# Designing a minibinder against O-acetylhomoserine sulfhydrylase

The target is a bacterial protein annotated as O-acetylhomoserine sulfhydrylase, possibly a single domain of it.

Target sequence: MPDADIDHRYDYAPEYLSGILNSVKTIAMVGASPDKTKFSYGVLRVLHETGYDMVPINPRPDVTEIRGLKVFNSLAEVDRPIDMVQVFRRREDFYGVAEEAVAVGAKVLWGQIGVYDDAAARMAEEAGLQVVMDRCPKIELFRPFWKPRLDLAI

Starting binder, 66 residues: GEEEPLTKSEEEEFMRLMMKATDEFSDKVERRAIKLFLRFNKSDSAEEKRKIIKELKEMVEKELNQ

Folding the sequences together gives this model.
Amino acid sequence: MPDADIDHRYDYAPEYLSGILNSVKTIAMVGASPDKTKFSYGVLRVLHETGYDMVPINPRPDVTEIRGLKVFNSLAEVDRPIDMVQVFRRREDFYGVAEEAVAVGAKVLWGQIGVYDDAAARMAEEAGLQVVMDRCPKIELFRPFWKPRLDLAI
Amino acid sequence: GEEEPLTKSEEEEFMRLMMKATDEFSDKVERRAIKLFLRFNKSDSAEEKRKIIKELKEMVEKELNQ
């Protein structure tokens, strides 16, 4: 199916989001944390329990495991193909992570709520990736085919 | 076959219940909720989906009332 022009500043078509979530298996989470109080930890847990092959990325060498999952210090070090790079970092980090996602051959780049950069999205899309920005995959996993978006207290 | 399609309100209720069950309760309750979600997602039957919503609602209400 040819891609329509995606306007990342408006709501995504539900089938765009569900198609991505139904097609990916291995998801690398950049910005994963062992801190159980962090939102990223809860999202990692739910996606893992749902059945995704979760790969936590954390650059600190002393963080070696999160929820029994082996931690890699960078995307380049991951020992298997990555379908989706999910970015739990600051907005200003997004472009750099997008470059890394392209370099490792990821198929999808997904920026968490508050994580977006139009230049990053364009660059990744020109390289053939599908891009989602400013959304939570846990929320969208449970929002099967409707609007409006729910606004959760995070 | 399906009887009546799920309404928007029923789908919103399902989402709210799933978000609550996966944010606020024990790992065991969360795992059970995710199993209900997987059944919901695979079902072609509105009747089955309504039953799943009811099961999920009862589970969440029980947890809130302990």

The site takes in a helical stretch of the target around Arg45 and Glu49, another from Lys138 to Phe142, and the loop running from Arg143 to Ile154. Every structure and binding effect here comes from computation, with nothing measured. Each round starts from the running best and is compared with it.

## Round 1

It would seem that Met18Glu leaves predicted affinity lower. Met18, in the binder's first helix, rests against target Phe142, and with glutamate there the model finds no reliable binding arrangement. A carboxylate is probably a poor partner for that nonpolar ring. Met18 stays.

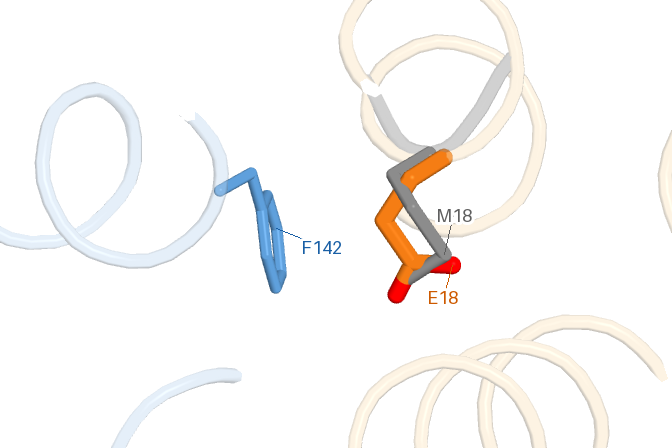
Met18Glu overlaid on the earlier pose near target Phe142, with the old side chain gray, the new one orange and target residues blue. These views use one predicted model apiece and draw its polar contacts as dashes; the discussion ignores those that don't recur across predictions.

## Round 2

If the binder undergoes Met15Leu and Leu38Gly, its complex is predicted to form more readily. Leu15 keeps methionine's contacts with target Ile139 and Arg143 and adds Phe142, which binder Met19 gives up. Position 38, in the second helix, only grazes the target either way.

Nearby, binder Phe37 gains target Leu152 and Ile154, and the backbone of binder Asn41 hydrogen-bonds to target Arg149. Glycine may let this helix settle closer, though neither swap is tested alone. Both enter the running best.

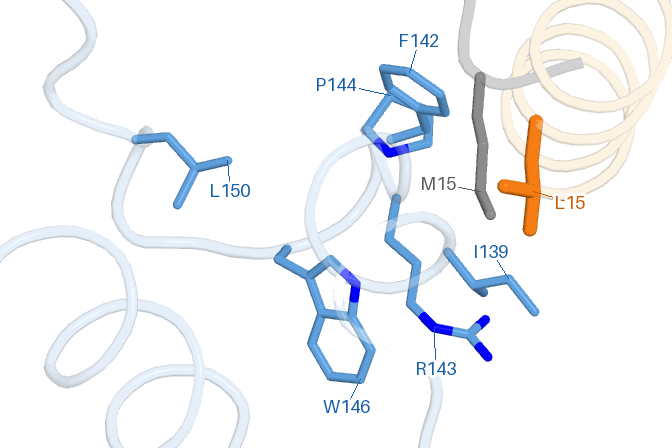
Met15Leu beside target Ile139, Phe142 and Arg143.

## Round 3

Model output for Leu15His: greatly impaired binding. Leucine lies against target Ile139, Phe142 and Arg143, while the histidine variant has no dependable pose. A more polar ring may fit poorly with the binder's present neighboring residues, but no new contacts are available to confirm this. Leu15 stays.

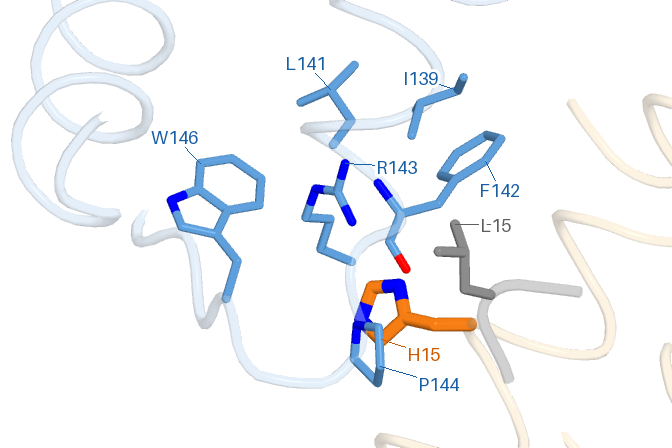
Leu15His among target Ile139, Phe142 and Arg143.

## Round 4

Think of Glu30Met as a predicted upgrade to binding. Glu30, in the second helix, forms a salt bridge with target Arg45 but sits close to the like-charged Glu49. Methionine lies against both and against Val46, plausibly replacing repulsion with nonpolar contact.

Target Arg45 finds new binder partners: a salt bridge with Asp27 and hydrogen bonds to the backbones of Phe25 and Ser26. Binder Leu15 loses target Arg143, and Thr22 loses its backbone bond to target Lys138. Met30 joins the running best.

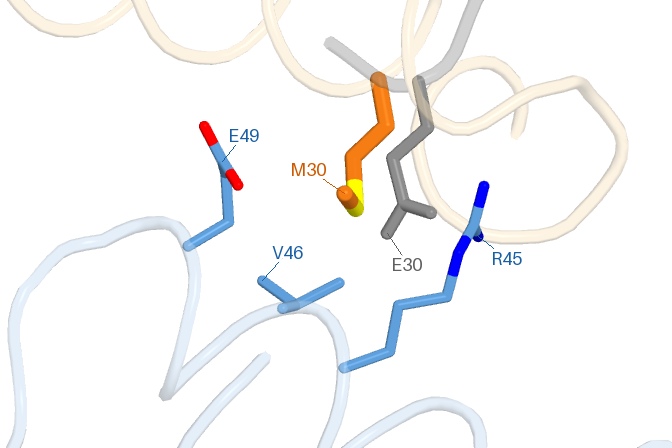
Glu30Met beside target Arg45, Val46 and Glu49.

## Round 5

If we introduce Asp44Tyr, we expect roughly steady binding. This binder loop position trades a salt bridge with target Arg149 for packing against it, and binder Leu15 regains target Arg143. The exchange seems about even, and Asp44 stays.

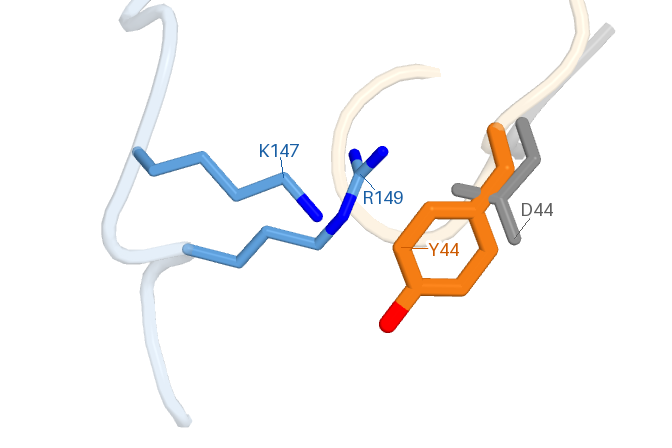
Asp44Tyr near target Lys147 and Arg149.

## Round 6

It would seem that Phe25Trp with Phe37Asn leaves predicted affinity much lower. Loop position 25 keeps its backbone bond to target Arg45. Asn37 still touches target Phe142 and hydrogen-bonds to the Leu141 backbone, but loses phenylalanine's packing with Leu141, Leu152 and Ile154.

The binder shifts, other contacts slip, and its Asp27 ends up near the like-charged target Glu49. Emptying a hydrophobic patch is a likely cause, though Trp25 may contribute. Neither swap is kept.

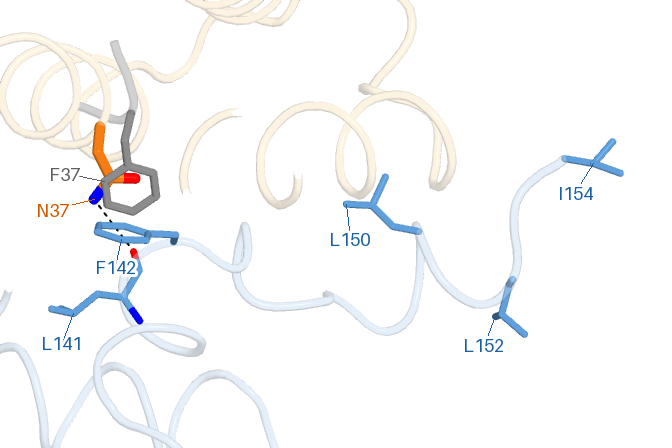
Phe37Asn among target Leu141, Phe142, Leu152 and Ile154.

## Round 7

If the binder undergoes Met19Tyr, Thr22Ile, Phe25Leu and Phe37Trp, its complex is predicted to form far less readily. No trustworthy pose emerges. The original residues span the site: Met19 meets target Lys138 and Ile139, Thr22 and Phe25 bond to Arg45, and Phe37 covers the patch around Leu141. Isoleucine also lacks threonine's hydroxyl, which bonds to Lys138. No single swap can be blamed, and all are dropped.

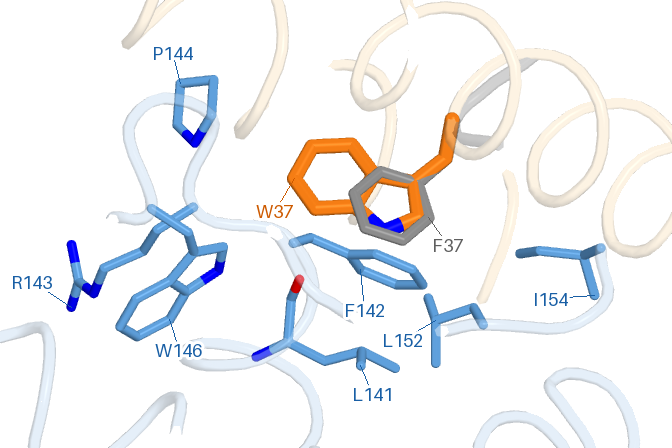
Phe37Trp overlaid on the earlier pose near target Leu141, Phe142, Leu152 and Ile154.

## Round 8

Model output for Glu11Asp, Phe14Leu, Ile34Tyr and Phe37Arg: severely impaired binding. Binder Glu11 and Phe14 had rested on target Pro144, and Ile34 on Glu49 and Ile154, but the variant cannot be placed with confidence. A charge in Phe37's nonpolar surroundings is one suspect among these swaps. The running best stands.

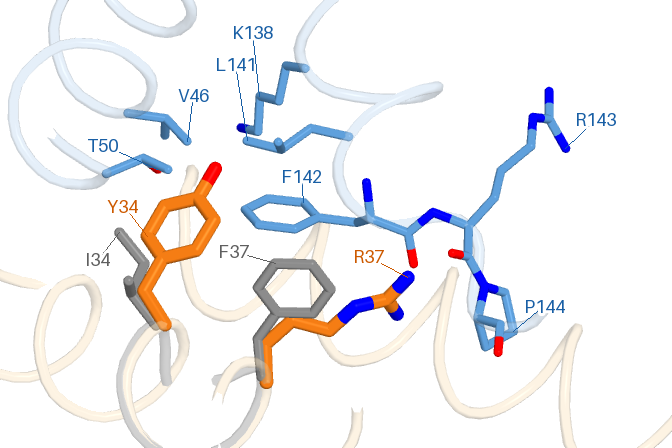
Ile34Tyr and Phe37Arg overlaid on the earlier pose near target Val46, Thr50, Leu141 and Phe142.

## Round 9

Think of Asp23Trp as a predicted downgrade to binding. Asp23, in the first helix, forms a salt bridge with target Lys138, whereas tryptophan leans on target Phe39 and Gly42. The new packing apparently fails to repay the lost charge pair, so Asp23 stays.

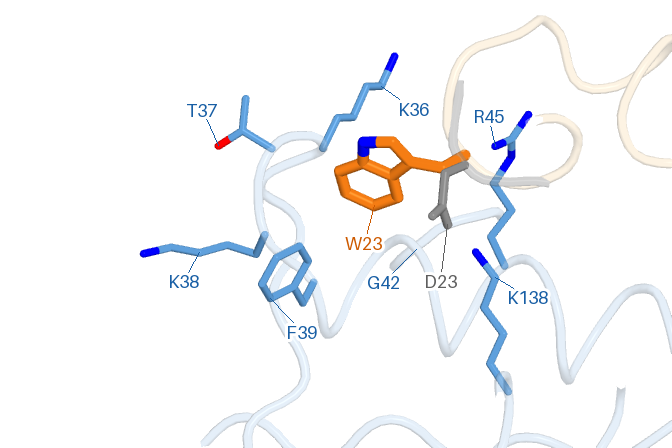
Asp23Trp near target Phe39, Gly42 and Lys138.

## Round 10

If we introduce Phe14Ser and Met30Tyr, we expect looser binding. Ser14 only brushes target Pro144, which phenylalanine covered. Tyr30 meets the same target residues as methionine, but the backbones of binder Thr22 and Phe25 lose their bonds to Arg45, and Thr22 leaves Val46. Lost cover at 14 or crowding at 30 could be responsible. Both swaps are discarded.

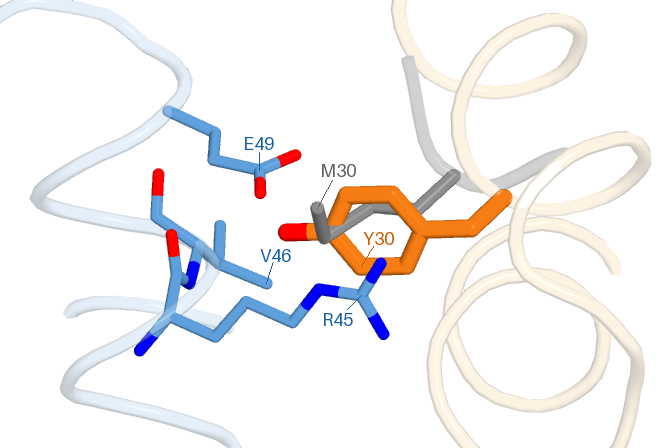
Met30Tyr beside target Arg45, Val46 and Glu49.

## Round 11

It would seem that Lys62Arg leaves predicted affinity about where it was. This third-helix position keeps its charge and has no lasting target contact with either residue. Binder Leu15 picks up target Arg143 to no clear benefit. Lys62 stays.

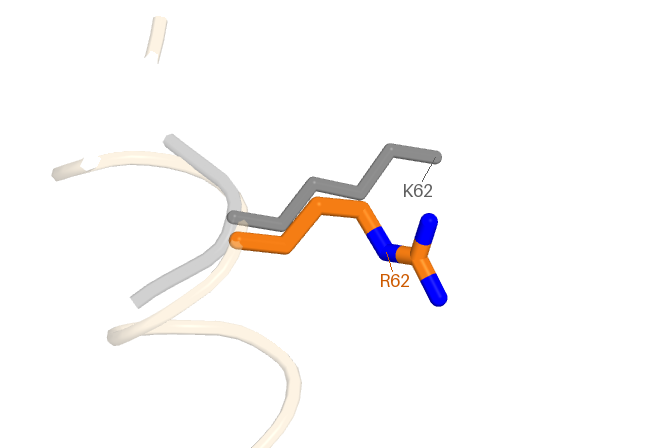
Lys62Arg, with no target residue close enough to draw.

## Round 12

If the binder undergoes Glu11Ile and Met19Asn, its complex is predicted to form far less readily. Ile11 rests on target Pro144 as glutamate did. Asn19 hydrogen-bonds to target Lys138 but gives up methionine's packing there and on Ile139, while binder Thr22 loses Val46 and its own bond to Lys138. Lost nonpolar contact at 19 is the likelier cause, though it is not isolated. Neither swap is kept.

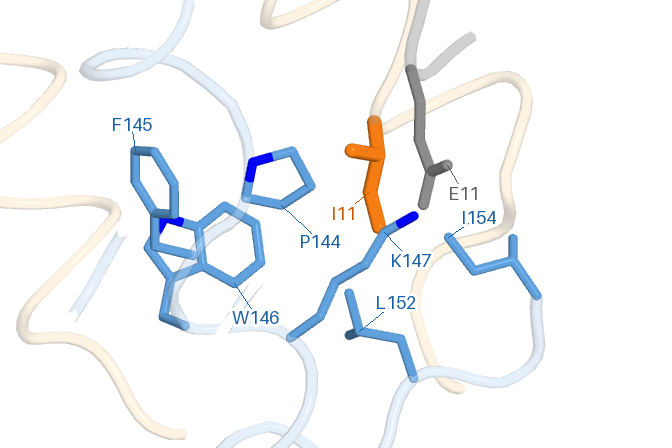
Glu11Ile near target Pro144, Phe145 and Trp146.

## Round 13

Model output for Met18Arg: greatly impaired binding. Methionine's contact with target Phe142 gives way to a design with no reliable pose. Both charges have now fared poorly here, suggesting a need for a nonpolar side chain. Met18 stays.

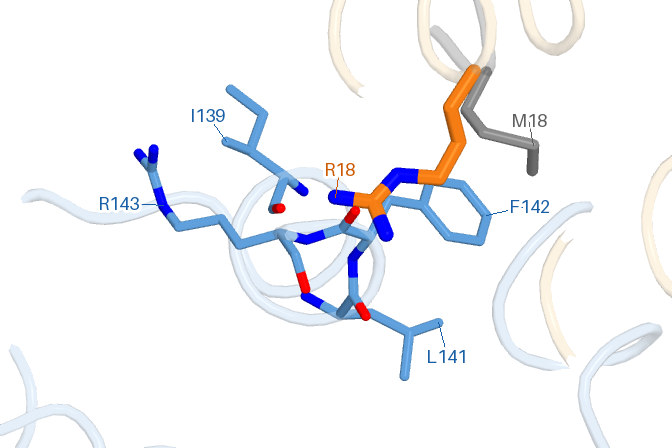
Met18Arg overlaid on the earlier pose near target Ile139 and Phe142.

## Round 14

Think of Thr22Lys as a large predicted downgrade to binding. Threonine nestles against target Val46 and Phe142 and hydrogen-bonds to Arg45 and Lys138. The lysine variant finds no convincing placement, probably because a long, positive side chain suits neither the space nor its positive neighbors. Thr22 stays.

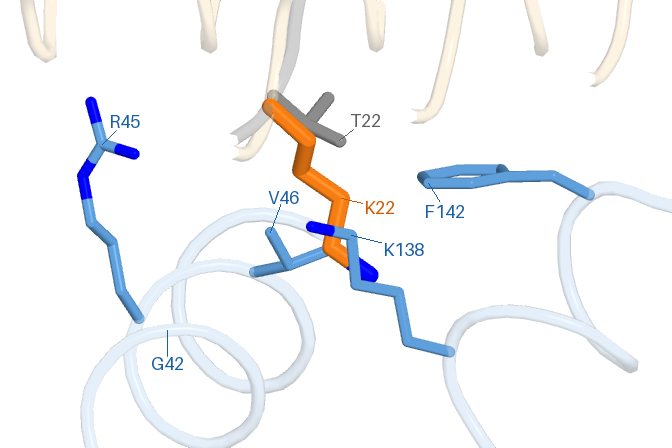
Thr22Lys overlaid on the earlier pose among target Arg45, Val46, Lys138 and Phe142.

## Round 15

If we introduce Ile34Val and Lys42Tyr, we expect much looser binding. Both lie in the second helix. Val34 still meets target Glu49 and Ile154. Tyr42 keeps the backbone bond to target Arg149, adds packing there and hydrogen-bonds to the Leu152 backbone. Binder Met30 loses target Val46, but the contacts do not explain so large a drop. The running best stands.

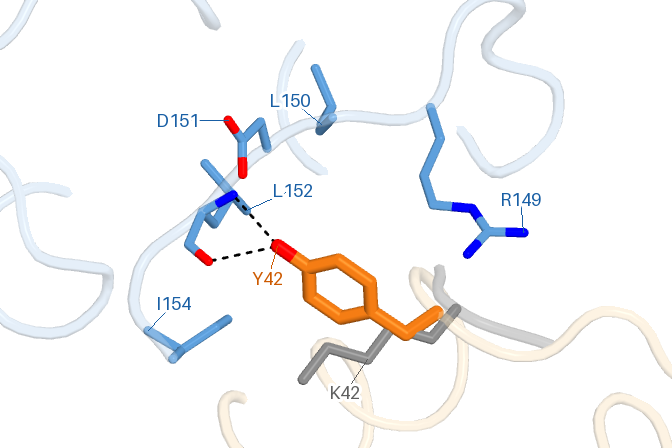
Lys42Tyr beside target Arg149, Leu150 and Leu152.

## Round 16

It would seem that Leu15His, Met19Leu, Ser26Asp and Phe37Trp together leave predicted affinity higher. Where Leu15 touched only target Phe142, His15 also meets Ile139 and Arg143 and hydrogen-bonds to the Ile139 backbone. Leu19 keeps Ile139 but releases Lys138, and Asp26 retains the backbone bond to Arg45. The larger Trp37 adds target Leu150 to phenylalanine's contacts. Binder Ile34 gains target Thr50, while Thr22 loses its bond to Lys138.

His15 fared badly alone, as did Trp37 in other company, so their value seems to depend on context. No swap earns sole credit, and all four enter the running best.

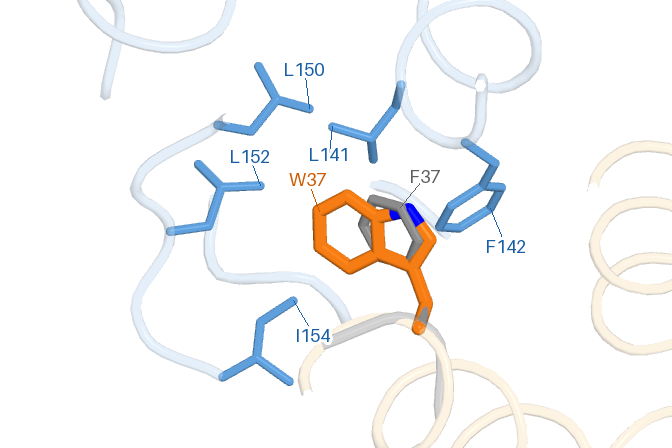
Phe37Trp among target Leu141, Phe142, Leu150, Leu152 and Ile154.

## Round 17

If the binder undergoes Glu11Leu, its complex is predicted to form about as readily. Leucine keeps target Pro144 and adds Phe145, while binder Asp27 comes near the like-charged target Glu49. These effects may cancel, or simply be small. Glu11 stays.

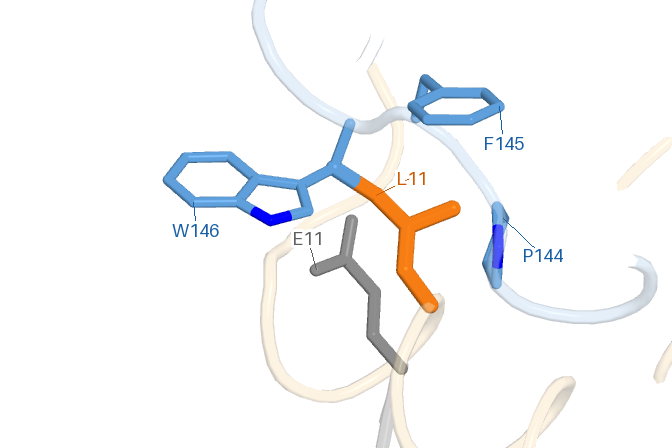
Glu11Leu near target Pro144, Phe145 and Trp146.

## The resulting design

The overall best is the round 16 design, predicted to bind far better than the start and with a confidently modelled interface. It carries Met15His, Met19Leu, Ser26Asp, Glu30Met, Phe37Trp and Leu38Gly.

Final sequence: GEEEPLTKSEEEEFHRLMLKATDEFDDKVMRRAIKLWGRFNKSDSAEEKRKIIKELKEMVEKELNQ

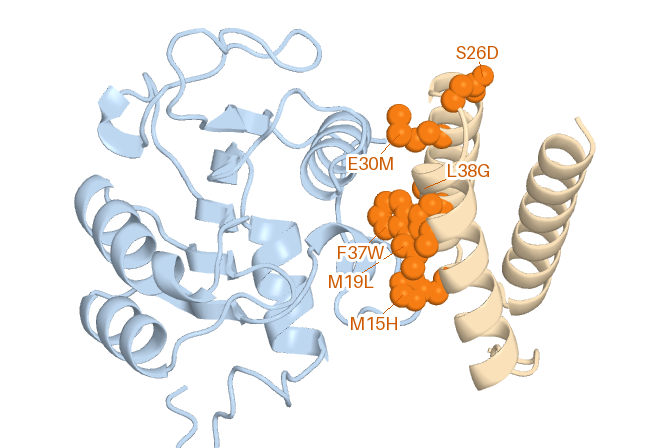
The whole final complex, with the target pale blue, the binder pale orange and side chains that differ from the start as orange spheres.

## What this target wants

The predictions favor nonpolar cover around target Phe142: methionine at binder position 18, methionine or leucine at 19, and a large aromatic at 37 reaching toward target Leu141, Leu152 and Ile154. Binder Phe14 and Ile34 flank this core, though neither was changed alone. Position 15 takes leucine, or histidine when accompanied by the other round 16 swaps.

Around the target's charges, they favor a compact threonine at binder position 22, aspartate at 23 to pair with Lys138, and methionine at 30, where glutamate sits too near Glu49. The binder's backbone at 22, 25 and 26 holds target Arg45, helped by an Asp27 salt bridge, and its backbone from 41 to 43 holds Arg149. Binder positions 11, 44 and 62 look more tolerant.

The models argue against charge at 18, lysine at 22, tryptophan at 23 and, less certainly, small polar or charged residues at 19 and 37. An added contact alone is no sign of better predicted binding.